# Side-chain substitutions in a minibinder for a Solanoideae FBD protein

## The starting design

The starting design was a 67-residue minibinder modelled against an FBD domain-containing protein from Solanoideae, or possibly one domain of it. All structures here were computed, and each effect on binding is a judgement of a predicted interface rather than a measurement.

Target sequence: MILIIVFSSKLLSARIVPNGQPSTLNCLWHLYLDVNFSKMGQISNVLQLIESSPNLRKLRISVHHHGTSDNAEAILKYLDTPSCLEQPLDKLEHVAINSFSSSKTELLFVKLLLSHTPSLLKMCIDQLADIDVDIALELMRFPRASPRAELFYSRITL

Starting binder sequence: NSELSAKIIFDEEEEGEEGEKKRQLAKEAAQLWVQLQQVFDKNGGKDSEEYKQTFQQFLSKLNQLAQ

Computed backbone of the complex, before any changes:
């Protein structure tokens, strides 16, 4: 797993929020991650990081497809719990997901993001395989916290 | 799938001693991110005190980088 975090040269300076709240990472504006959606720990760590980053504006996830797999039913159950992402991502405007494989885990993660991103302007999902119309329809039916968000589902061409 | 790795990249690089301090802090944060995965697996989830403490250490390193 590779984590790439890009700090803006004009980082917002903020510290831990006042009493009773978890530590926050207010300086993080752009996050680029490599995530294996067959590993519950990687999904959980990503969700913890983005929930701790209230000023996050751009998220890019490259889906990683190698290694051993955790139990998919356990991952799906975890993603369906309210505690996996409790806070809205109020400033997140752009999401890109690369190397998408349309697994149930990946779809549920997209659904989770769309429902927690009230300021989203654009989500781009790309994959190497040909576009599946049924998957495209499912993605387009997910509820959106941002009614104006544009959702793109495309095949990568080089 | 052999070793987990993490890398933290700045969009602008500082030179000199201050830049080297930030690169060292970024390396430490990346190590904590990798450790966080191991702690998650060892403890069976994110609710353990070891996970919570490791995550707080990670956030602390990232906040130091922002200063």
């Amino acid at each position: 797993m590779i984590l790439i975090i890009v700090f803006s040269s004009k980082l917002l300076s903020a510290r831990i929020v006042p009493n009773g709240q978890p530590s926050t990472l207010n300086c993080l504006w752009h996050l680029y991650l490599d995530v294996n959606f067959s590993k519950m720990g990687q999904i959980s760590n990503v969700l913890q990081l983005i929930e701790s980053s209230p000023n996050l504006r751009k998220l890019r996830i490259s889906v990683h497809h190698h290694g051993t797999s955790d139990n998919a039913e356990a991952i799906l159950k975890y993603l369906d719990t309210p505690s996996c992402l409790e806070q809205p991502l109020d400033k997140l405007e752009h999401v890109a997901i690369n190397s998408f494989s349309s697994s149930k885990t990946e779809l549920l993660f997209v659904k989770l993001l769309l429902s927690h991103t009230p300021s989203l302007l654009k989500m781009c999902i790309d994959q190497l395989a040909d576009i599946d119309v049924d998957i495209a329809l499912e993605l387009m039916r997910f509820p959106r916290a941002s009614p104006r968000a544009e959702l793109f589902y495309s095949r990568i061409t080089l | 799938n052999s070793e987990l790795s993490a890398k933290i990249i700045f969009d602008e690089e500082e030179e000199g001693e201050e830049g080297e301090k930030k690169r060292q802090l970024a390396k430490e944060a990346a190590q904590l991110w990798v450790q966080l995965q191991q702690v998650f697996d060892k403890n069976g989830g994110k609710d353990s005190e070891e996970y919570k403490q490791t995550f707080q250490q990670f956030l602390s390193k990232l906040n130091q980088l922002a200063q």

The binder met the target with a strand and two helices. The strand paired with the target's N-terminal strand, with binder S5, K7 and I9 making backbone hydrogen bonds along target M1 to I5. On the binder's first helix, W33 lay against target L3, N45 and L49, and F40 against target M40, G41 and S44. On the second, Y51, F55 and F58 covered the target helix from N45 to S52, while L59, L62 and N63 reached the target loop around L25.

Each candidate was made from the best design so far and compared with it.

## The strand and the helical face

Candidate 1 substituted S to M at position 5 and K to N at position 46, and the modelled interface was about as good as before. Binder M5 kept the hydrogen bonds to target M1 and I2, which run through the backbone and need no particular side chain. In the binder loop, K46 had rested on target Q48 and hydrogen-bonded to the backbone of target S83. The shorter N46 bonded to target S44 instead, perhaps an even trade. The starting design was retained.

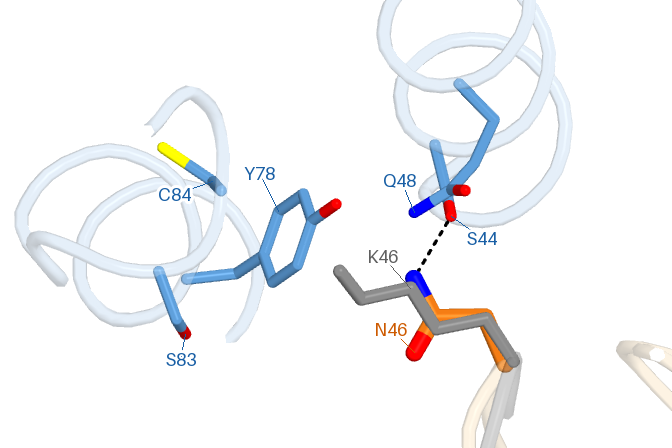
K to N at position 46 beside target S44, Q48 and S83, with the old side chain in gray, the new one in orange and target residues in blue. Only one of the repeated predictions is pictured each time, with dashes for its possible hydrogen bonds; the text follows the consensus of the predictions, so the two can differ.

Candidate 2, with F to Y at position 58 and L to P at position 59, was predicted to bind far worse and was dropped. Binder F58 had contacted target L3 and L49, and binder L59 target S23, L25 and S52. The new complex could not be placed reliably, so its contacts were unknown. Proline lacks the backbone NH that a helix needs and was the likelier cause, although a tyrosine hydroxyl among leucines may also have been costly.

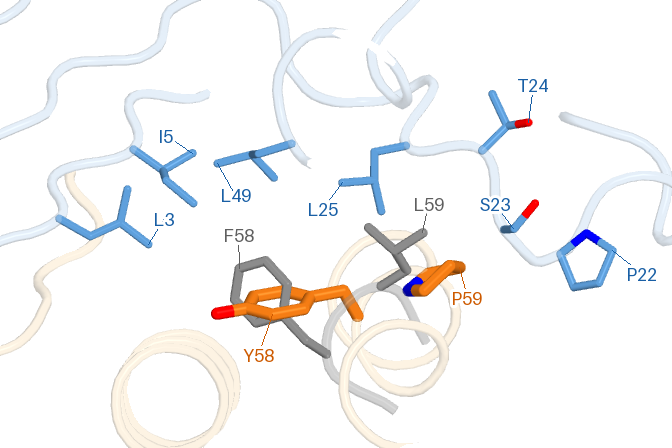
F to Y at position 58 and L to P at position 59, near target L3, S23, L25 and L49.

Candidate 3 carried L to P at position 36 and F to Y at position 40. The modelled interface deteriorated sharply, and the pair was discarded. Binder L36 had lain against target N45, and binder F40 over target M40, G41 and S44, but again no dependable binding mode emerged. Proline probably distorted the first helix, so the result said little about tyrosine at position 40.

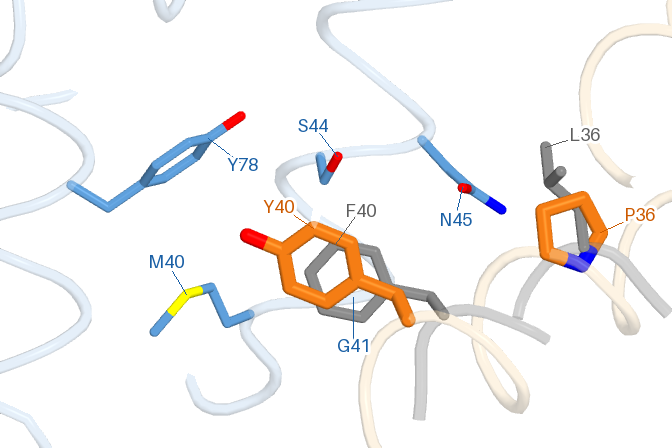
L to P at position 36 and F to Y at position 40, near target M40, G41, S44 and N45.

## The N-terminal loop and the second helix

In candidate 4, S to D at position 2 and F to Y at position 10 improved the modelled interface, and both were carried forward. Binder S2 had made no consistent contact, whereas D2 brushed the target loop at H66, G67 and T68. Binder Y10 lay on target F7 just as the phenylalanine had. An acidic group may suit that polar, histidine-bearing loop, but the contact was faint and the gain could not be assigned to either substitution.

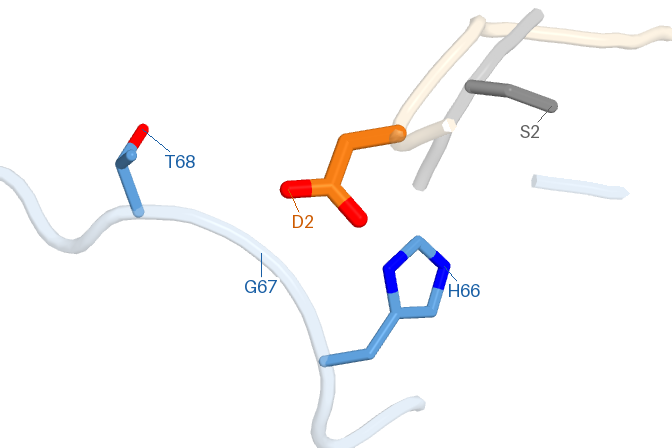
S to D at position 2, beside target H66, G67 and T68.

Candidate 5 combined L to K at position 59 with N to D at position 63 and was predicted to bind much worse, so neither was kept. Binder K59 still touched target L25 and gained a hydrogen bond to the backbone of target S23, but lost the leucine's contact with target S52. Binder D63 lost the hydrogen bond to the backbone of target T24 and only grazed the loop. Unlike asparagine, aspartate has no side-chain NH to donate, and charges beside the nonpolar target L25 may have been expensive to shield from water.

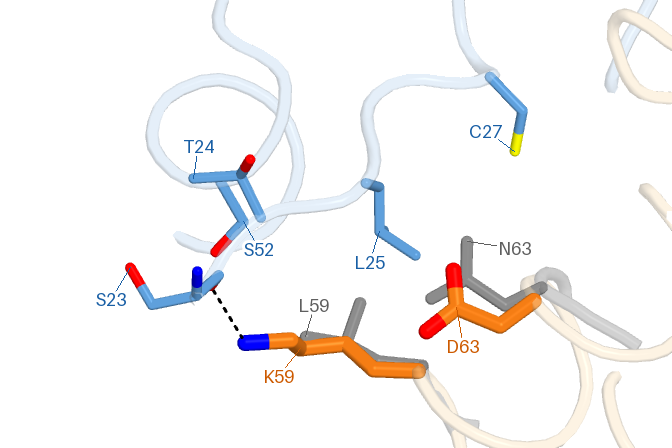
L to K at position 59 and N to D at position 63, near target S23, T24, L25 and S52.

Candidate 6 introduced D to Y at position 2 and N to L at position 63, leaving predicted binding essentially unchanged. Binder Y2 moved from the edge of the target's H66 loop onto target M1 and H64 and hydrogen-bonded to target Q42. Binder L63 exchanged the bond to target T24 for packing against target A14 and L25. The second helix also picked up target Q21 and P22, while binder K7 lost its backbone bond to target I4 and binder L36 its contact with target N45. Gains and losses appeared to cancel, and candidate 4 remained the best design so far.

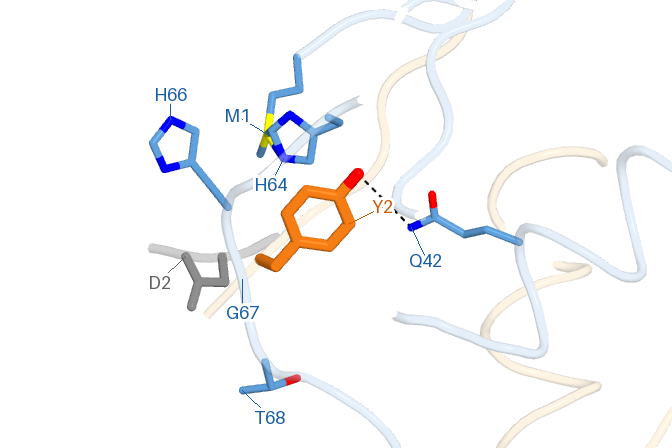
D to Y at position 2, among target M1, Q42, H64 and the H66 to T68 loop.

## Contacts around target Q48

With E to M at position 12 and F to L at position 55, candidate 7 was predicted to bind worse and was set aside. The ring of binder F55 had spanned target Q48, L49 and S52, whereas L55 scarcely reached Q48. Binder M12 gave up the glutamate's contact with target K10, and with it a possible charge attraction. Binder K46 also left target Q48. Leucine appeared too small to cover this stretch of helix, though either substitution could have contributed.

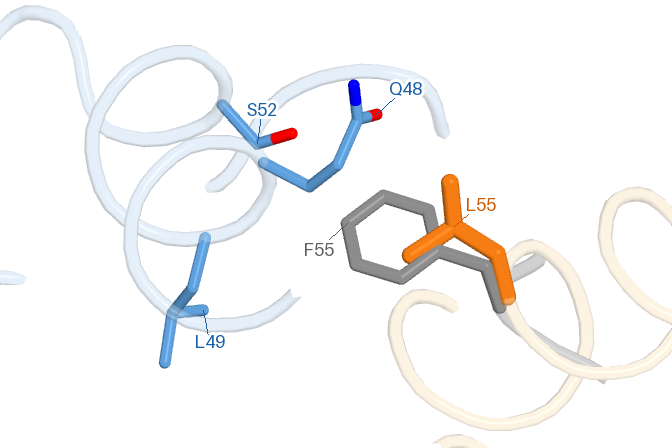
F to L at position 55, facing target Q48, L49 and S52.

The substitutions in candidate 8 were S to W at position 5 and K to L at position 46. The modelled interface deteriorated, and they were not retained. Binder S5 had hydrogen-bonded to the backbone of target M1, but W5 only skimmed target M1 to L3. Binder L46 kept the contact with target Q48 and added target S44, while binder L36 lost target N45. Since methionine and asparagine had been tolerated at these positions, the bulkier indole may have disturbed the strand pairing, or leucine may have suited its polar neighbours poorly.

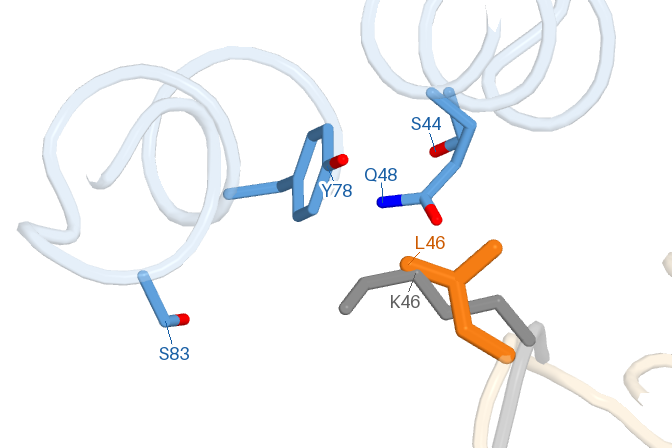
K to L at position 46, near target S44, Q48 and S83.

## The paired strands and the adjoining aromatic residues

Candidate 9, with K to E at position 7 and I to Y at position 9, was predicted to bind better and became the best design so far. The contacts offered little explanation. Binder E7 only lightly touched target L3 and I4, where K7 had made backbone hydrogen bonds, and binder Y9 lay on target I4 as the isoleucine had. Elsewhere, binder W33 gained target V46, but binder D41 came near the similarly charged target D70. Tyrosine is well suited to strands and may have offered a broader cover for target I4.

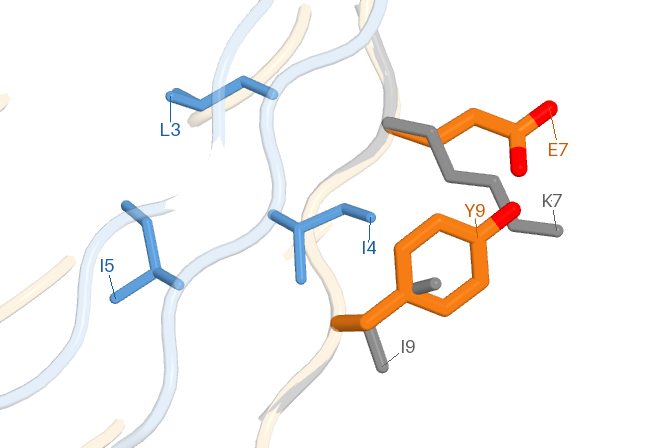
K to E at position 7 and I to Y at position 9, alongside target L3, I4 and I5.

Candidate 10 substituted W to F at position 33 and F to M at position 58. A large deterioration of the modelled interface followed, and the candidate was dropped. Binder W33 had contacted target N45, V46 and L49. The smaller F33 kept N45 but otherwise turned to target M1 and L3. Binder M58 made only marginal contact with target L49, on which F58 had rested, and binder L59 lost target S52. Both substitutions thus withdrew from target L49, suggesting that this nonpolar spot needed large rings over it.

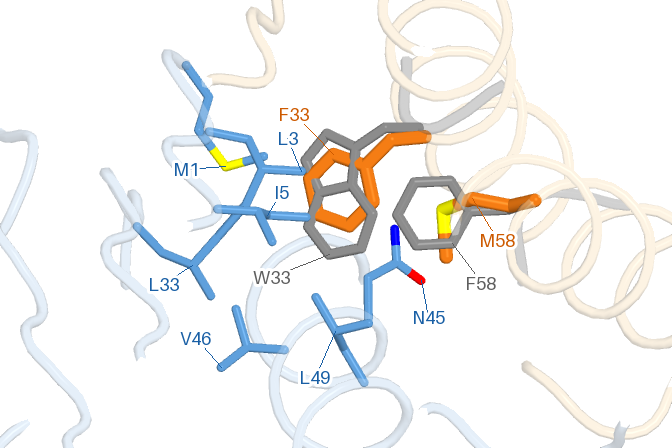
W to F at position 33 and F to M at position 58, near target M1, L3, N45, V46 and L49.

Candidate 11 paired F to L at position 58 with Q to K at position 67 and was predicted to bind worse. Binder L58 lost target L49 and found no other lasting partner, a loss that a new contact between binder Q37 and target M1 apparently did not offset. Binder position 67 made no stable contact before or after, so the shortened reach at position 58 was the more plausible cause. Candidate 9 stayed in place.

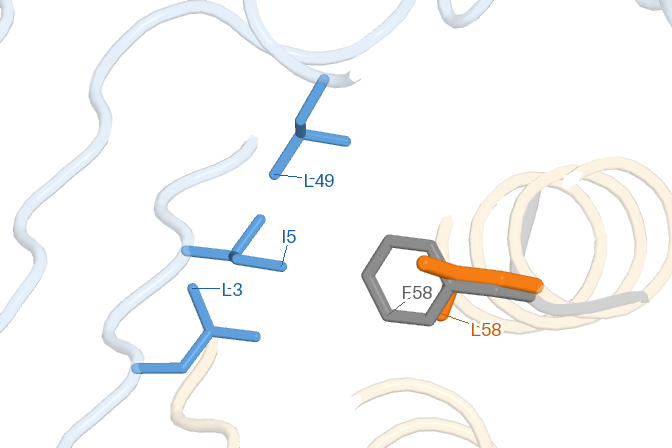
F to L at position 58, near target L3, I5 and L49.

For candidate 12, which had Y to F at position 10 and L to M at position 36, predicted binding was far worse, and neither substitution was kept. Binder F10 contacted target F7, which Y10 had not consistently done in the best design so far. Binder M36 lay on target N45 as the leucine had, and binder K46 lost target Q48. These small shifts did not account for so large a decline.

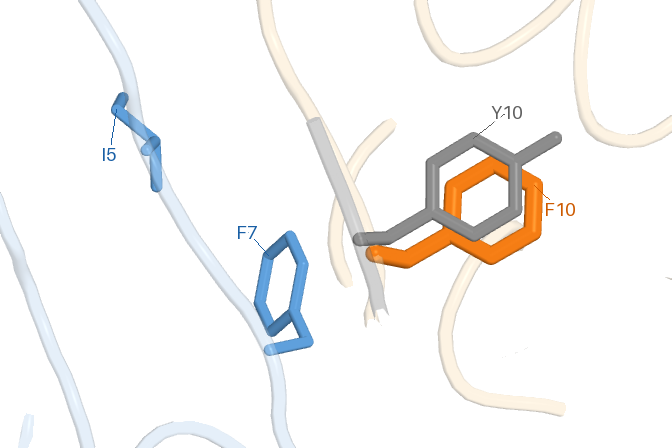
Y to F at position 10, near target I5 and F7.

Candidate 13 brought together A to V at position 6 and F to L at position 55, and the modelled interface deteriorated severely. Binder V6 gained a contact with target L3 that the alanine had lacked. As in candidate 7, binder L55 let go of target L49 and S52 and hardly met Q48. The same loss alongside a different second substitution strengthened the case for phenylalanine, although valine may have added to the cost. The pair was discarded.

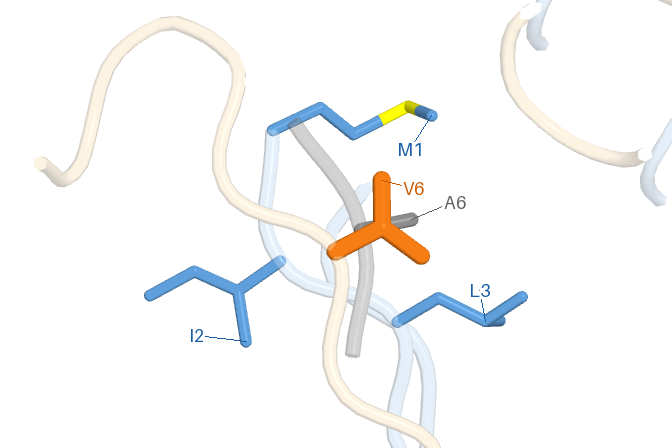
A to V at position 6, beside target M1, I2 and L3.

## The N-terminal loop and the target's central helix

Candidate 14 carried L to D at position 4 and Q to L at position 31. It was predicted to bind better and replaced candidate 9 as the best design so far. Binder L4 had only grazed target Q42, and neither new residue held a contact with the target. However, the binder shifted: its D2 formed hydrogen bonds with the backbone of target M1 and with target H64, and its E3 with the backbone of target T68. The benefit was probably indirect. Aspartate may have let the loop settle differently, or leucine may have stabilized the first helix.

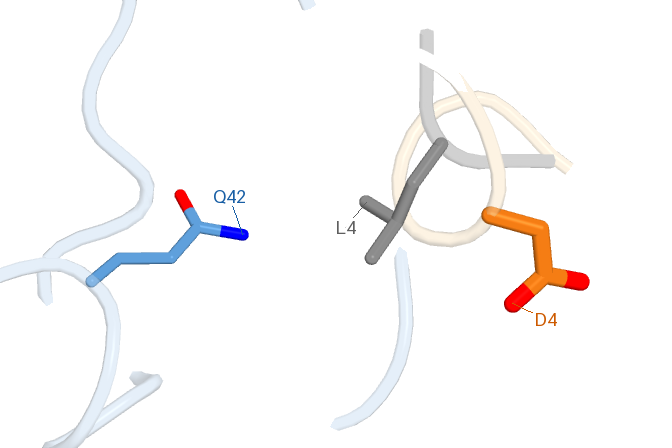
L to D at position 4, near target Q42.

Candidate 15, with E to A at position 7 and F to M at position 40, was predicted to bind far worse and was not kept. Binder A7 still made backbone bonds, but to target I2 and L3 rather than M1 and L3. Binder Y9 lost target I2, and binder E3 its bonds to target T68. At position 40, the binder's methionine touched target G41 and S44 but no longer reached target M40. A flat ring may cover the surface at a helical glycine better than a flexible chain does, but the altered strand pairing could equally have mattered.

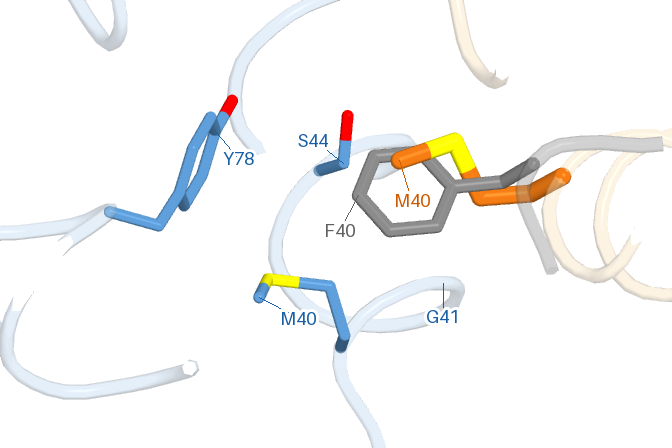
F to M at position 40, facing target M40, G41 and S44.

In candidate 16, Y to S at position 51 and S to V at position 60 caused a steep deterioration of the modelled interface, and both were dropped. Binder Y51 had hydrogen-bonded to target N45 while lying against target Q48. Serine kept a hydroxyl but was too short to do either. Binder V60 gained target P22, and the first helix added contacts with target G41 and N45, yet binder D2 and E3 lost hydrogen bonds to target M1, H64 and T68. Removing the tyrosine was the likelier cause.

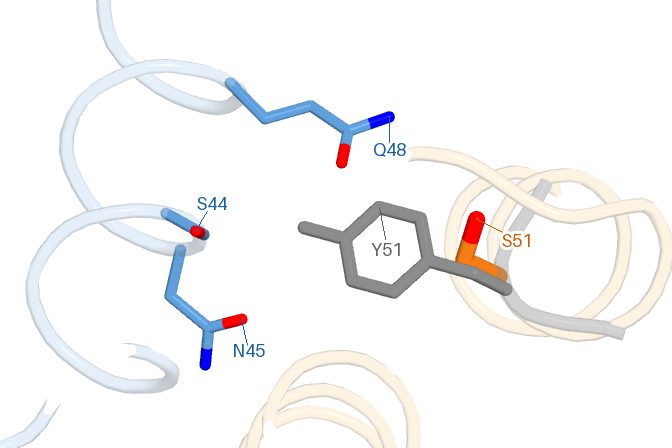
Y to S at position 51, near target S44, N45 and Q48.

## What the target wants from a binder

Candidate 14 was the best design overall. It had a confidently modelled interface and was predicted to bind far better than the starting design, from which it differed by D2, D4, E7, Y9, Y10 and L31.

Final binder sequence: NDEDSAEIYYDEEEEGEEGEKKRQLAKEAALLWVQLQQVFDKNGGKDSEEYKQTFQQFLSKLNQLAQ

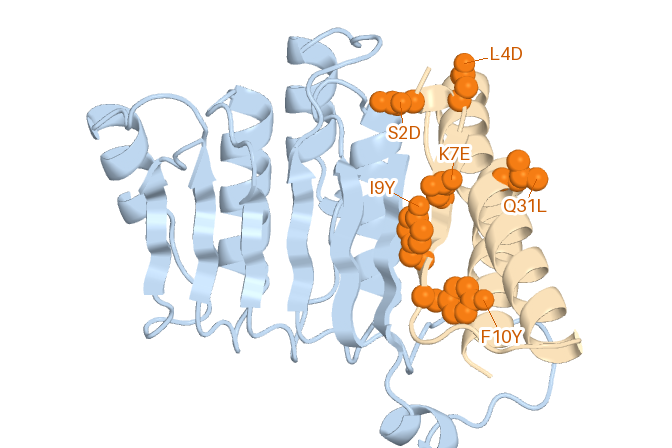
The whole final complex, with the target in pale blue, the binder in pale orange and the side chains that differ from the start as orange spheres.

Because substitutions came in pairs, preferences at single positions remained inferences. The predictions favored large aromatic side chains over the target helix from M40 to S52. Binder W33, F55 and F58 surrounded target L49, binder F40 covered target M40, G41 and S44, and binder Y51 supplied both a ring for target Q48 and a hydroxyl for target N45. Every candidate that shrank one of these residues was predicted to bind worse, with the most consistent evidence at positions 55 and 58.

The predictions also favored a binder strand paired with target M1 to I5, with E7, Y9 and Y10, preceded by an acidic loop in which binder D2 and E3 reached target H64 and T68. Near target L25, they favored uncharged binder residues: leucine at position 59 and asparagine or leucine at position 63. Binder positions 2, 5 and 46 allowed some variation. They disfavored proline in either helix, charges at positions 59 and 63 together, and tryptophan at position 5 combined with leucine at position 46.